# Supplementary Note: Single Substitutions in a Minibinder against an Archaeal SRPBCC Family Protein

A phenylalanine in a proline-rich loop is the most distinctive feature of this site: an aromatic ring with a proline on either side, offering a binder a greasy, rigid surface. The target is an SRPBCC family protein from a Nitrosopumilales archaeon, and the sequence used may be one domain of it. The binder is an 80-residue helical minibinder. Every structure and every binding effect described here is computed; none has been measured.

Target sequence: MNLMTHVSVKGTINASADDVWKTVSSFRDIEKYLPLVKSSVTEGSGLGAKRTCTVGTPDGKEVKINEEITNFDENAKSLTYEIAGFVPFPLENYKGTVKVADAGNNTCEIEWSGTFDAKGSESEATKMMNDVYVAAIDGLKKLLNG

Starting binder sequence: NSSSEKIEAATMMFKMIVGEFLLELFGDNPKERKKMLKVMIEHIKDVIEVILSQEDYDEDELEYAKRKLEKYKKELKELE

Modelled complex:
């Protein structure tokens, strides 16, 4: 029995695995491919890198989400990040994982996934994270294709 | 551009969920809760407009937003 919710989205990007991995693993400039993030600040690189994302609220104000890379594998092109401190949506123990794999012909497959404990409706939390991952992958396609 | 509209809808839905969480965290006082509910209702109306602007919108997503709109309209009415 799995006590955590798992969500995963895959996509194909018309860019090399190295280029896509370089973009996501920098932990920088996420607002360039995930527009729900208004701005971000990154400290460090690789394992232990921290990112603060600023997101908007319905009344035009802002909240911050603090993230940290807790697992980083350059050879596998895989990283895991967690949210530290305040979580401005109804879930706990969030872990996000991004993995990039070469798919030939200067293309790659990206998988963006997460595990978490929903603090209310599991289906609503699943939908939210699915939509965030879809948006991030679509944004990477726009940023890096062609 | 359906990709751009899809990204906008996801952004607006994310904001809605953040707003719901803040309503539960800070909306204890009836005056403040009424104020926050009015903002949320207007935001959800905008979410619905963005969803409907997509050529091939997700009907489940639309129904979800409509359900939230009615929930908060009902709650606001009960506070007035």
């Amino acid at each position: 029995m799995n006590l955590m919710t798992h969500v995963s989205v895959k996509g194909t990007i018309n860019a090399s695995a190295d280029d896509v991995w370089k973009t996501v693993s920098s932990f920088r400039d996420i607002e360039k491919y995930l527009p729900l993030v208004k701005s971000s600040v990154t400290e460090g690189s690789g394992l232990g890198a921290k990112r603060t994302c600023t997101v908007g609220t319905p009344d035009g104000k802002e909240v911050k989400i603090n993230e940290e890379i807790t697992n980083f594998d350059e050879n596998a092109k895989s990283l895991t990040y967690e949210i530290a401190g305040f979580v401005p949506f109804p879930l706990e123990n969030y872990k996000g994982t991004v993995k990039v794999a070469d798919a030939g012909n200067n293309t790659c497959e990206i998988e963006w996934s997460g595990t978490f404990d929903a603090k209310g409706s599991e289906s609503e939390a699943t939908k939210m994270m699915n939509d965030v991952y879809v948006a991030a992958i679509d944004g990477l396609k726009k940023l890096l294709n062609g | 551009n359906s990709s751009s509209e899809k990204i906008e809808a996801a952004t607006m839905m994310f904001k809605m969920i953040v707003g719901e969480f803040l309503l539960e965290l800070f909306g204890d006082n009836p005056k403040e809760r009424k104020k926050m509910l009015k903002v949320m209702i207007e935001h959800i109306k905008d979410v619905i407009e963005v969803i409907l602007s997509q050529e091939d919108y997700d009907e489940d997503e639309l129904e979800y937003a409509k359900r939230k709109l009615e929930k908060y309209k009902k709650e606001l009415k009960e506070l007035e």

The distinctive residue is target Phe89, which lies in the loop running from Phe86 to Pro90. Around it are the loop residues Pro35 and Leu36, the strand residues Val55, Gly56, Thr57 and Val63, the loop residues Pro58 and Asp59, and helical residues including Glu124, Lys127, Met128, Asp131 and Val132. In the starting model, binder helix 1 supplies most of the nonpolar contact: Phe14 reaches Leu36, Val55, Phe89, Met128 and Val132, while Phe21 covers the Phe86 to Pro90 loop. Binder helix 2 meets target Pro58 through Val39, Met40 and His43. Binder helix 3 adds polar contacts, with Glu61 and Lys68 pairing with target Lys127 and Glu124.

Each mutant below carries one substitution and is compared with the template, the best design so far. The template is at first the starting binder.

## 1. V39I

Comment attached to V39I: it seems not to matter for predicted binding. Val39, on binder helix 2, touches target Pro58 and Asp59, and Ile39 touches the same pair. The extra methylene keeps the side chain nonpolar and brings no new partner, which probably explains the flat result. The template stays unchanged.

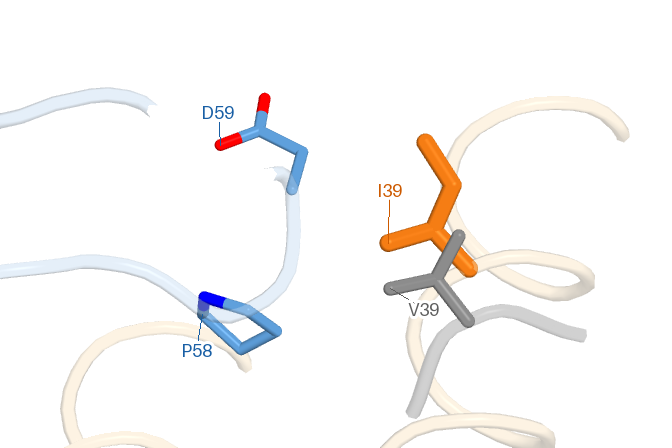
Close-up of V39I beside target Pro58 and Asp59, with the old side chain in gray, the new one in orange and the target's residues in blue. Throughout, dashed lines are the polar contacts of just the one model drawn; the description keeps to bonds found in a majority of the models.

## 2. F14M

It seems that F14M, placed in the template, is strongly unfavorable to predicted binding. Phe14 sits mid-helix 1 against target Leu36, Val55, Phe89, Met128 and Val132. Met14 keeps Leu36 and Val132 and gains Asp131, but loses the other three. Elsewhere, binder Thr11 loses Leu36 and Phe21 loses Phe86. A likely reason is that a slim, non-aromatic chain fills less of this nonpolar pocket than a phenyl ring. The template keeps Phe14.

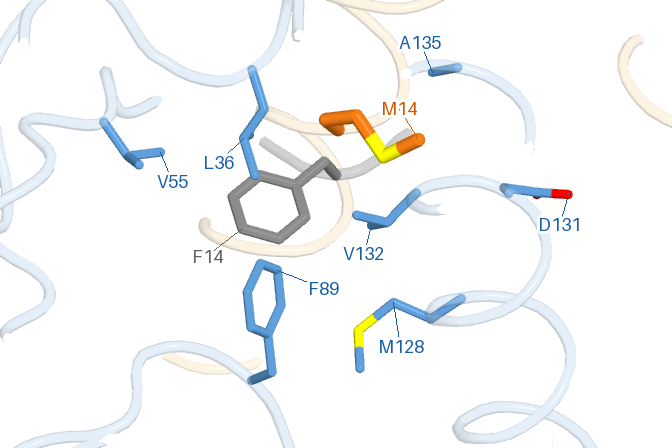
Close-up of F14M among target Leu36, Val55, Phe89, Met128, Asp131, Val132 and Ala135.

## 3. H43F

The H43F mutant binds the target better, by prediction. Residue 43 is on binder helix 2, and both His43 and Phe43 lie against target Pro58, so the set of contacts does not change. What changes is the character of the ring: phenylalanine is wholly nonpolar, whereas histidine has polar nitrogens, and the former probably suits a proline surface better. H43F is carried forward into the template.

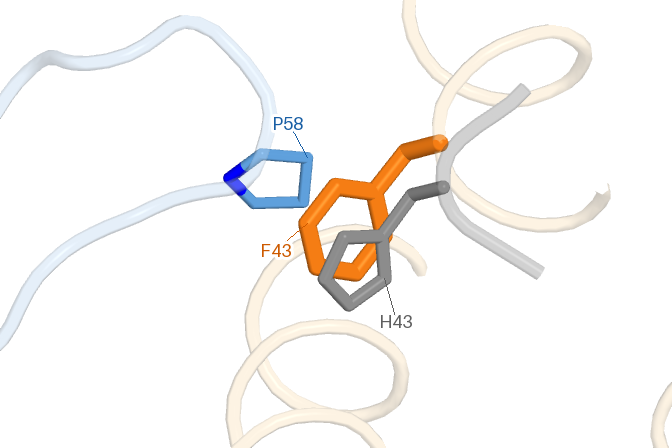
Close-up of H43F against target Pro58.

## 4. K6R

Swap in K6R and the binder ends up predicted to bind just like the template. Lys6, near the start of helix 1, has no lasting contact with the target; Arg6 forms a salt bridge with target Asp138. Binder Ser4 also gains a hydrogen bond to target Lys142, while binder Leu22 loses Phe86. The new charge pair is sensible chemistry, but its benefit may be cancelled by the cost of stripping water from both partners. Lys6 stays.

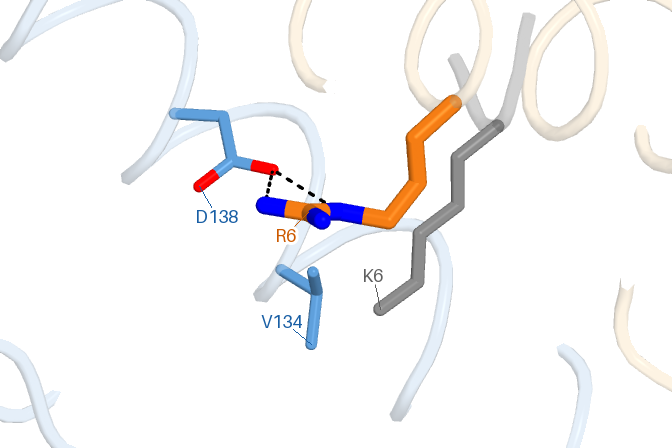
Close-up of K6R with target Val134 and Asp138.

## 5. V18K

V18K, within the binding region of the binder, strongly disfavors predicted binding to the target. Val18 is on helix 1, lightly touching target Thr57, Val63, Pro88 and Phe89. With Lys18 the modelling settles on no trustworthy placement of the binder, so there are no new contacts to interpret. The plausible cause is a positive charge pushed into a largely nonpolar patch, with no acidic residue among those neighbors to pair with it. The template keeps Val18.

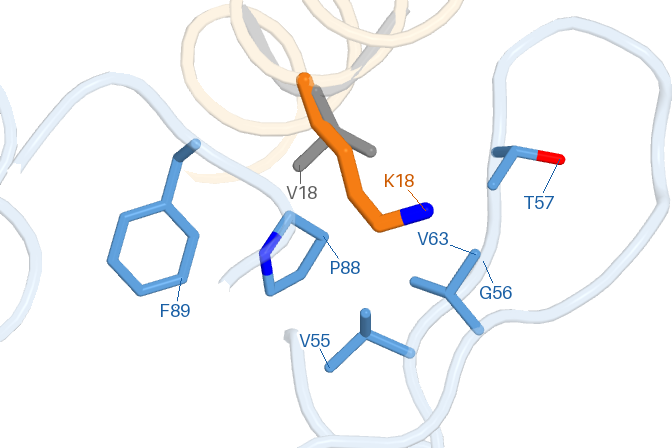
Close-up of V18K, laid onto the earlier design's pose, with target Val55, Gly56, Thr57, Val63, Pro88 and Phe89.

## 6. G19H

Comment attached to G19H: predicted binding seems indifferent to it. Gly19, on helix 1, only grazes target Pro58, while His19 rests firmly against it. Binder Lys15 also gains Pro58, Val18 gains Val63, and Tyr64 gains a hydrogen bond to target Glu124. Against this, binder Met40 loses Pro58 and binder Asp58 loses its salt bridge with target Lys127. Gains and losses may simply offset each other. Gly19 stays.

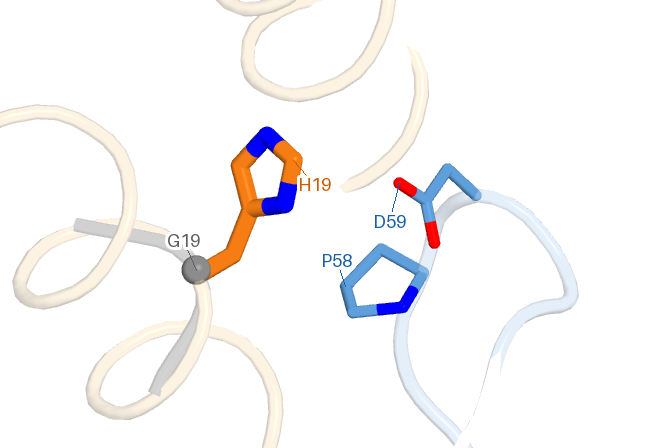
Close-up of G19H near target Pro58 and Asp59.

## 7. V39I, in the template with H43F

It seems that V39I, now placed beside Phe43, is again inconsequential for predicted binding. Ile39 holds the same target residues as Val39, Pro58 and Asp59. Binder Glu61 loses its salt bridge with target Lys127 in this model, without a visible penalty. Two nonpolar branched side chains of similar size appear interchangeable here. The template is unchanged.

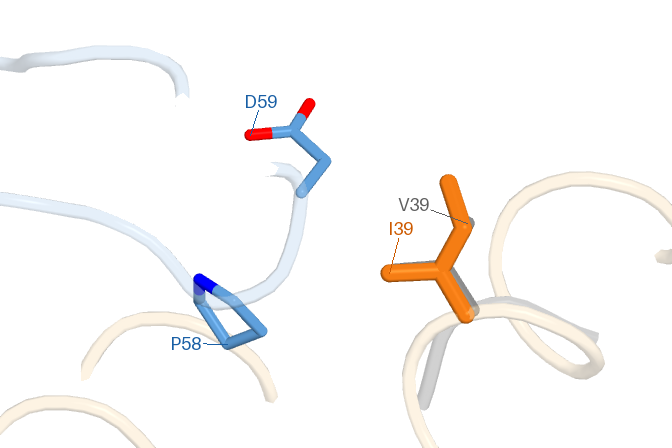
Close-up of V39I beside target Pro58 and Asp59, in the template carrying H43F.

## 8. L22F

The L22F mutant binds the target worse, by prediction. Leu22, on helix 1, contacts target Thr57 and Phe86. Phe22 keeps Phe86, gives up Thr57 and adds Val63 and Pro88, while binder Glu61 loses its salt bridge with target Lys127. The nonpolar contacts actually increase, so they do not explain the drop; the bulkier ring may be too large for the space. The template keeps Leu22.

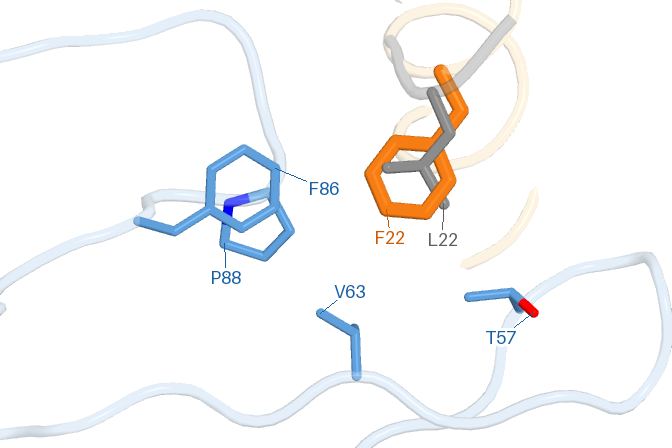
Close-up of L22F among target Thr57, Val63, Phe86 and Pro88.

## 9. E61Y

Swap in E61Y and the binder ends up a stronger one, according to the prediction. Glu61, on helix 3, pairs with target Lys127 but also sits near target Asp131, where like charges repel. Tyr61 lies against Lys127 and hydrogen-bonds to Asp131. Binder Ser3 gains a hydrogen bond to target Asp138 and binder Asp60 gains contact with Lys127, although binder Asp58 now comes close to Asp131. Removing the negative charge at position 61 is the likeliest source of the gain. E61Y joins H43F in the template.

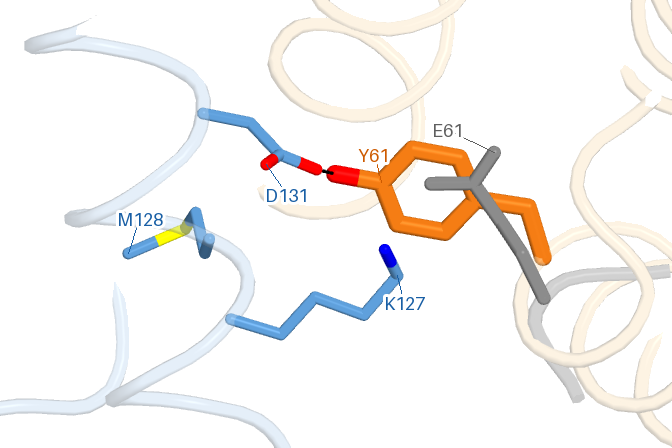
Close-up of E61Y with target Lys127, Met128 and Asp131.

## 10. A10L

A10L, within the binding region of the binder, favors predicted binding to the target. Ala10, on helix 1, makes only slight contact with target Asp131. Leu10 reaches Leu36, Asp131 and Val132. Binder Tyr61 also gains Met128, and Ser3 trades its hydrogen bond to target Asp138 for one to Lys142, while binder Ile7 loses Ala135 and Asp138. The larger nonpolar side chain probably helps by covering Leu36 and Val132. A10L is carried forward, so the template now holds H43F/E61Y/A10L.

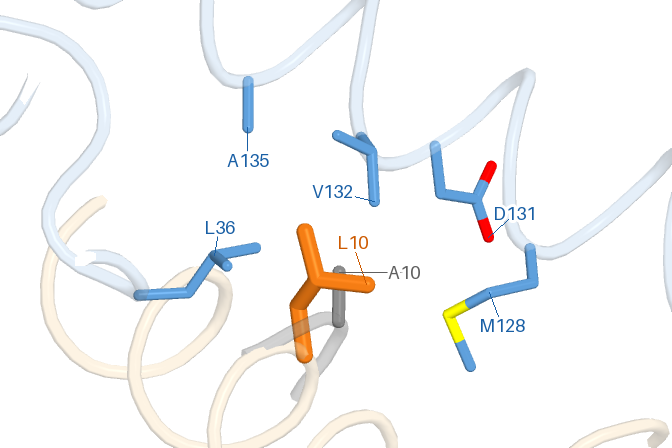
Close-up of A10L with target Leu36, Met128, Asp131, Val132 and Ala135.

## 11. K15M

Comment attached to K15M: it seems to make no difference to predicted binding. Lys15, on helix 1, lies along target Gly56; Met15 does the same and adds Thr57. Lysine's long hydrocarbon stretch can cover a small surface much as methionine does, which may be why the exchange is even. Lys15 stays.

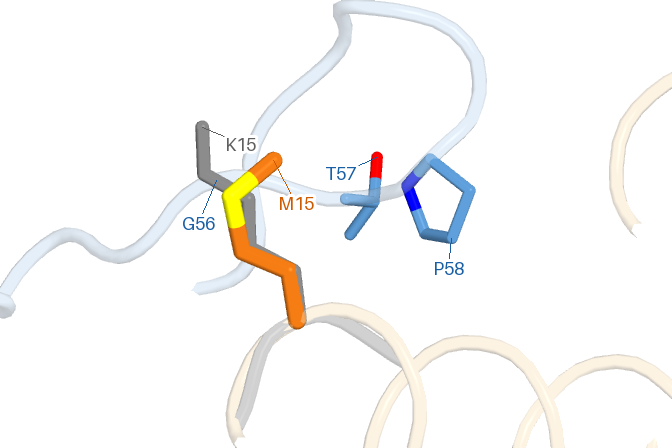
Close-up of K15M with target Gly56, Thr57 and Pro58.

## 12. S4D

It seems that S4D, placed in the template, is neutral for predicted binding. Ser4, near the start of helix 1, has no lasting target contact, and Asp4 forms a salt bridge with target Lys142. The charges are opposite and attract, yet the pair may gain little over the water each gives up. Ser4 stays.

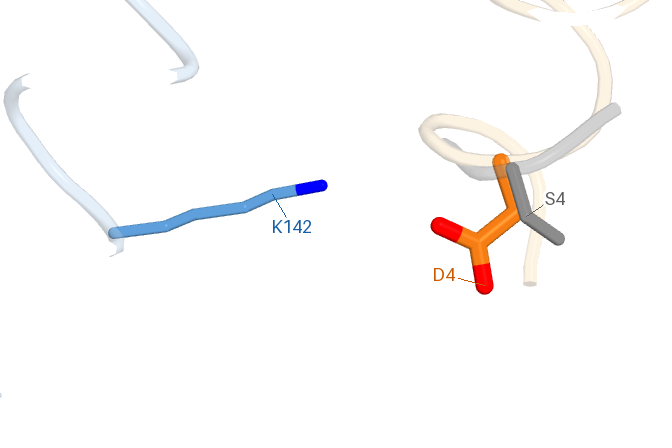
Close-up of S4D with target Lys142.

## 13. V39I, in the template with H43F/E61Y/A10L

The V39I mutant binds the target about equally, by prediction. As in both earlier backgrounds, valine and isoleucine at this helix 2 position touch target Pro58 and Asp59 alike. The added bulk seems to find nothing further to cover. Val39 stays.

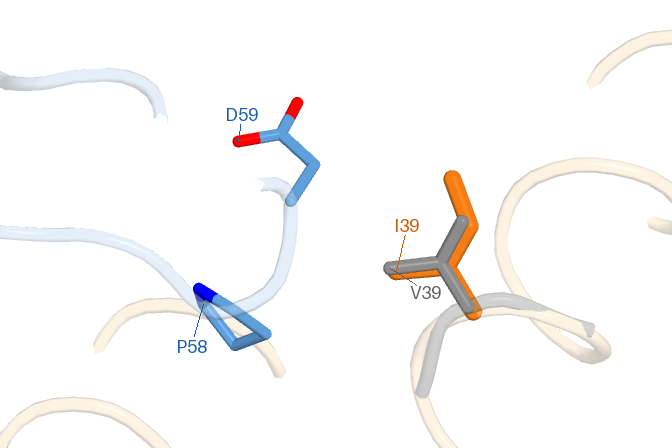
Close-up of V39I beside target Pro58 and Asp59, in the template carrying H43F/E61Y/A10L.

## 14. V18I

Swap in V18I and the binder is predicted to perform just like the template. Val18 lightly touches target Thr57, Val63 and Pro88; Ile18 makes firmer contact with Val55 and Val63. The side chain remains nonpolar, in keeping with its surroundings, but the fuller contact earns no visible gain, and the contacts do not say why. Val18 stays.

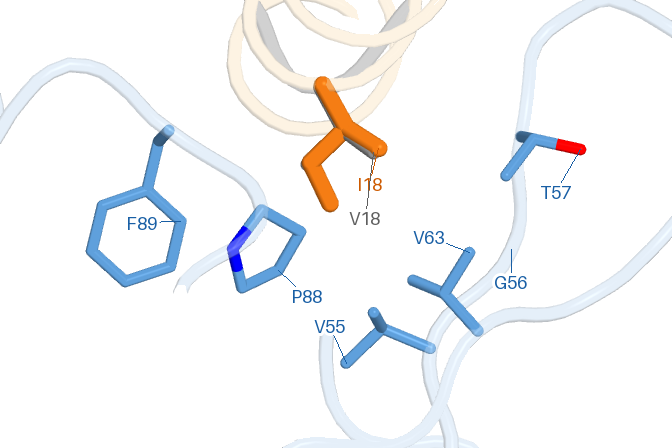
Close-up of V18I with target Val55, Gly56, Thr57, Val63, Pro88 and Phe89.

## 15. M16L

M16L, on binder helix 1, has a neutral influence on predicted binding to the target. Met16 only skims target Pro58, and the shorter Leu16 makes no lasting contact at all. So little contact is at stake that its loss probably costs nothing noticeable. Met16 stays.

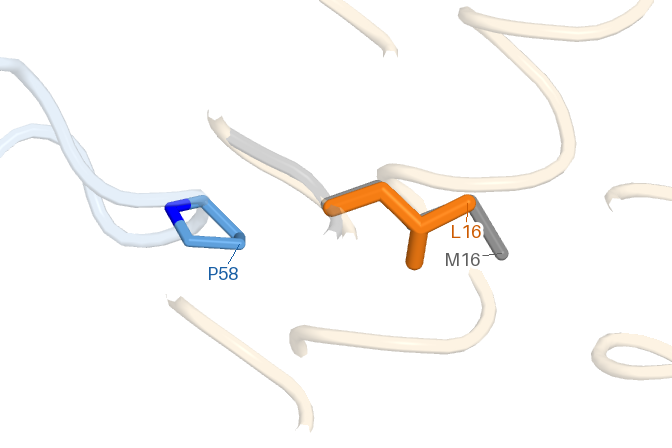
Close-up of M16L near target Pro58.

## 16. L22M

Comment attached to L22M: it seems not to affect predicted binding. Leu22 touches target Thr57, Val63 and Phe86, and Met22 keeps the latter two while losing Thr57. Methionine is nonpolar and flexible, so it can probably settle into leucine's place where the rigid ring of L22F fares worse. Leu22 stays.

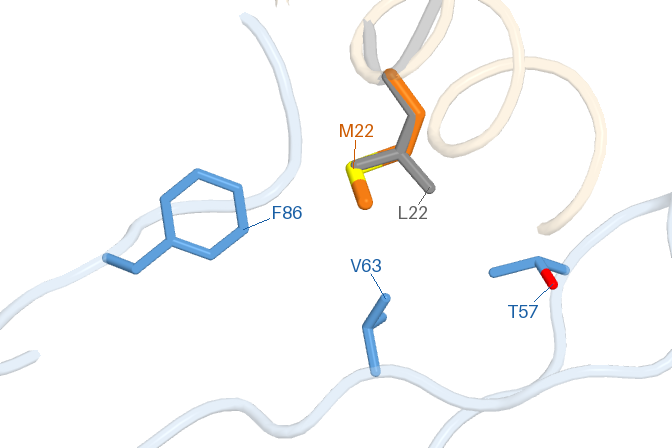
Close-up of L22M with target Thr57, Val63 and Phe86.

## 17. D60Y

It seems that D60Y, placed in the template, is inconsequential for predicted binding. Asp60, on helix 3, lies against target Lys127, and so does Tyr60. Binder Leu10, Phe14 and Ile17 each gain target Met128. An aromatic ring can rest on a lysine chain, but it gives up aspartate's opposite charge, so the two may balance. Asp60 stays.

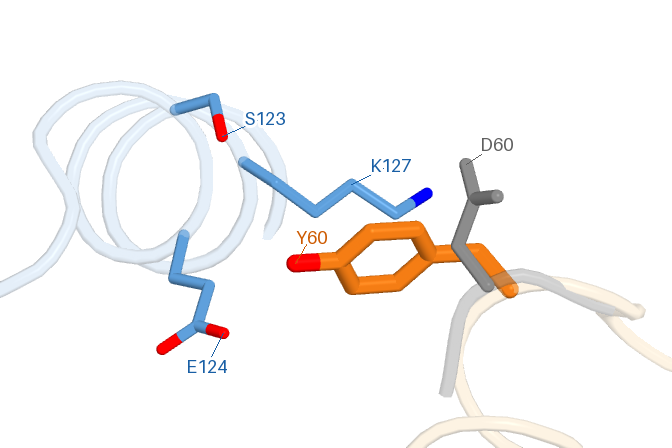
Close-up of D60Y with target Ser123, Glu124 and Lys127.

## 18. Y61Q

The Y61Q mutant binds the target about equally, by prediction. Tyr61 contacts target Lys127 and Met128 and hydrogen-bonds to Asp131; Gln61 keeps only a light touch on Asp131. Binder Phe14 and Ile17 gain Met128, which may compensate. Glutamine, like tyrosine, is uncharged, so this result fits the view that losing glutamate's charge matters more than gaining the ring. Tyr61 stays.

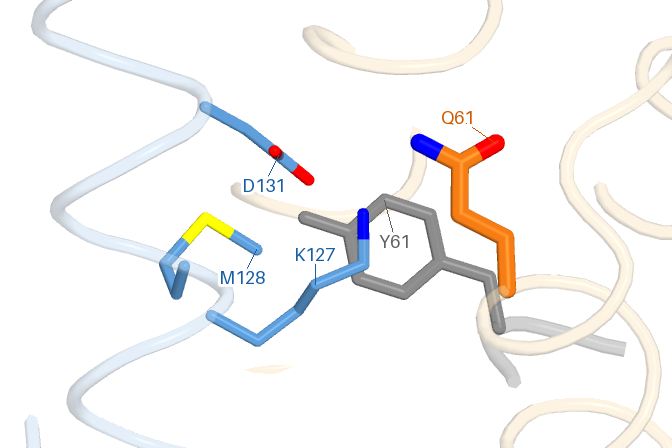
Close-up of Y61Q with target Lys127, Met128 and Asp131.

## 19. Y64L

Swap in Y64L and the binder ends up with predicted binding equal to the template's. Tyr64, on helix 3, lies against target Glu124, and Leu64 does too. Binder Phe14 gains Met128 and Tyr61 gains a further contact with Asp131. The position seems to need only some side-chain bulk, not an aromatic ring. Tyr64 stays.

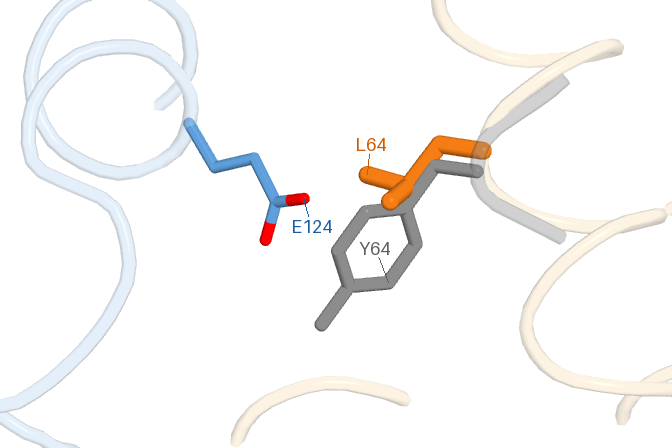
Close-up of Y64L with target Glu124.

## The best design and what the target wants

The best design is the template carrying H43F/E61Y/A10L, predicted to bind far better than the starting binder.

Final binder sequence: NSSSEKIEALTMMFKMIVGEFLLELFGDNPKERKKMLKVMIEFIKDVIEVILSQEDYDEDYLEYAKRKLEKYKKELKELE

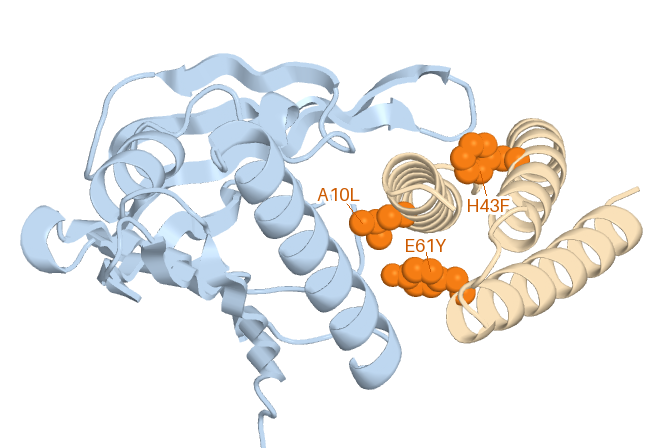
The whole final complex, with the target in pale blue, the binder in pale orange and the side chains that differ from the start as orange spheres.

The predictions favor a binder that gives this target a nonpolar face along helix 1. Position 14 carries much of it and wants phenylalanine, set against target Leu36, Val55 and Phe89; methionine there is far worse. Position 10 rewards leucine over alanine, next to Leu36 and Val132. Position 22 accepts leucine or methionine but not phenylalanine, and position 18 accepts valine or isoleucine but not lysine. Phe21 and Leu25 also face the target's Phe86 loop, though no substitution tests them.

On helix 2, the surface around target Pro58 favors nonpolar side chains: phenylalanine over histidine at position 43, and valine or isoleucine equally at position 39. On helix 3, position 61 is best kept free of negative charge near target Asp131. Tyrosine and glutamine do equally well there, so the tyrosine ring itself is not shown to be essential.

New charge pairs at the edge, with target Asp138 or Lys142, bring no predicted gain. The predictions therefore favor spending effort on nonpolar fit at the center, avoiding charge at position 18 and excess bulk at position 22, and removing like-charge clashes before adding salt bridges at the rim.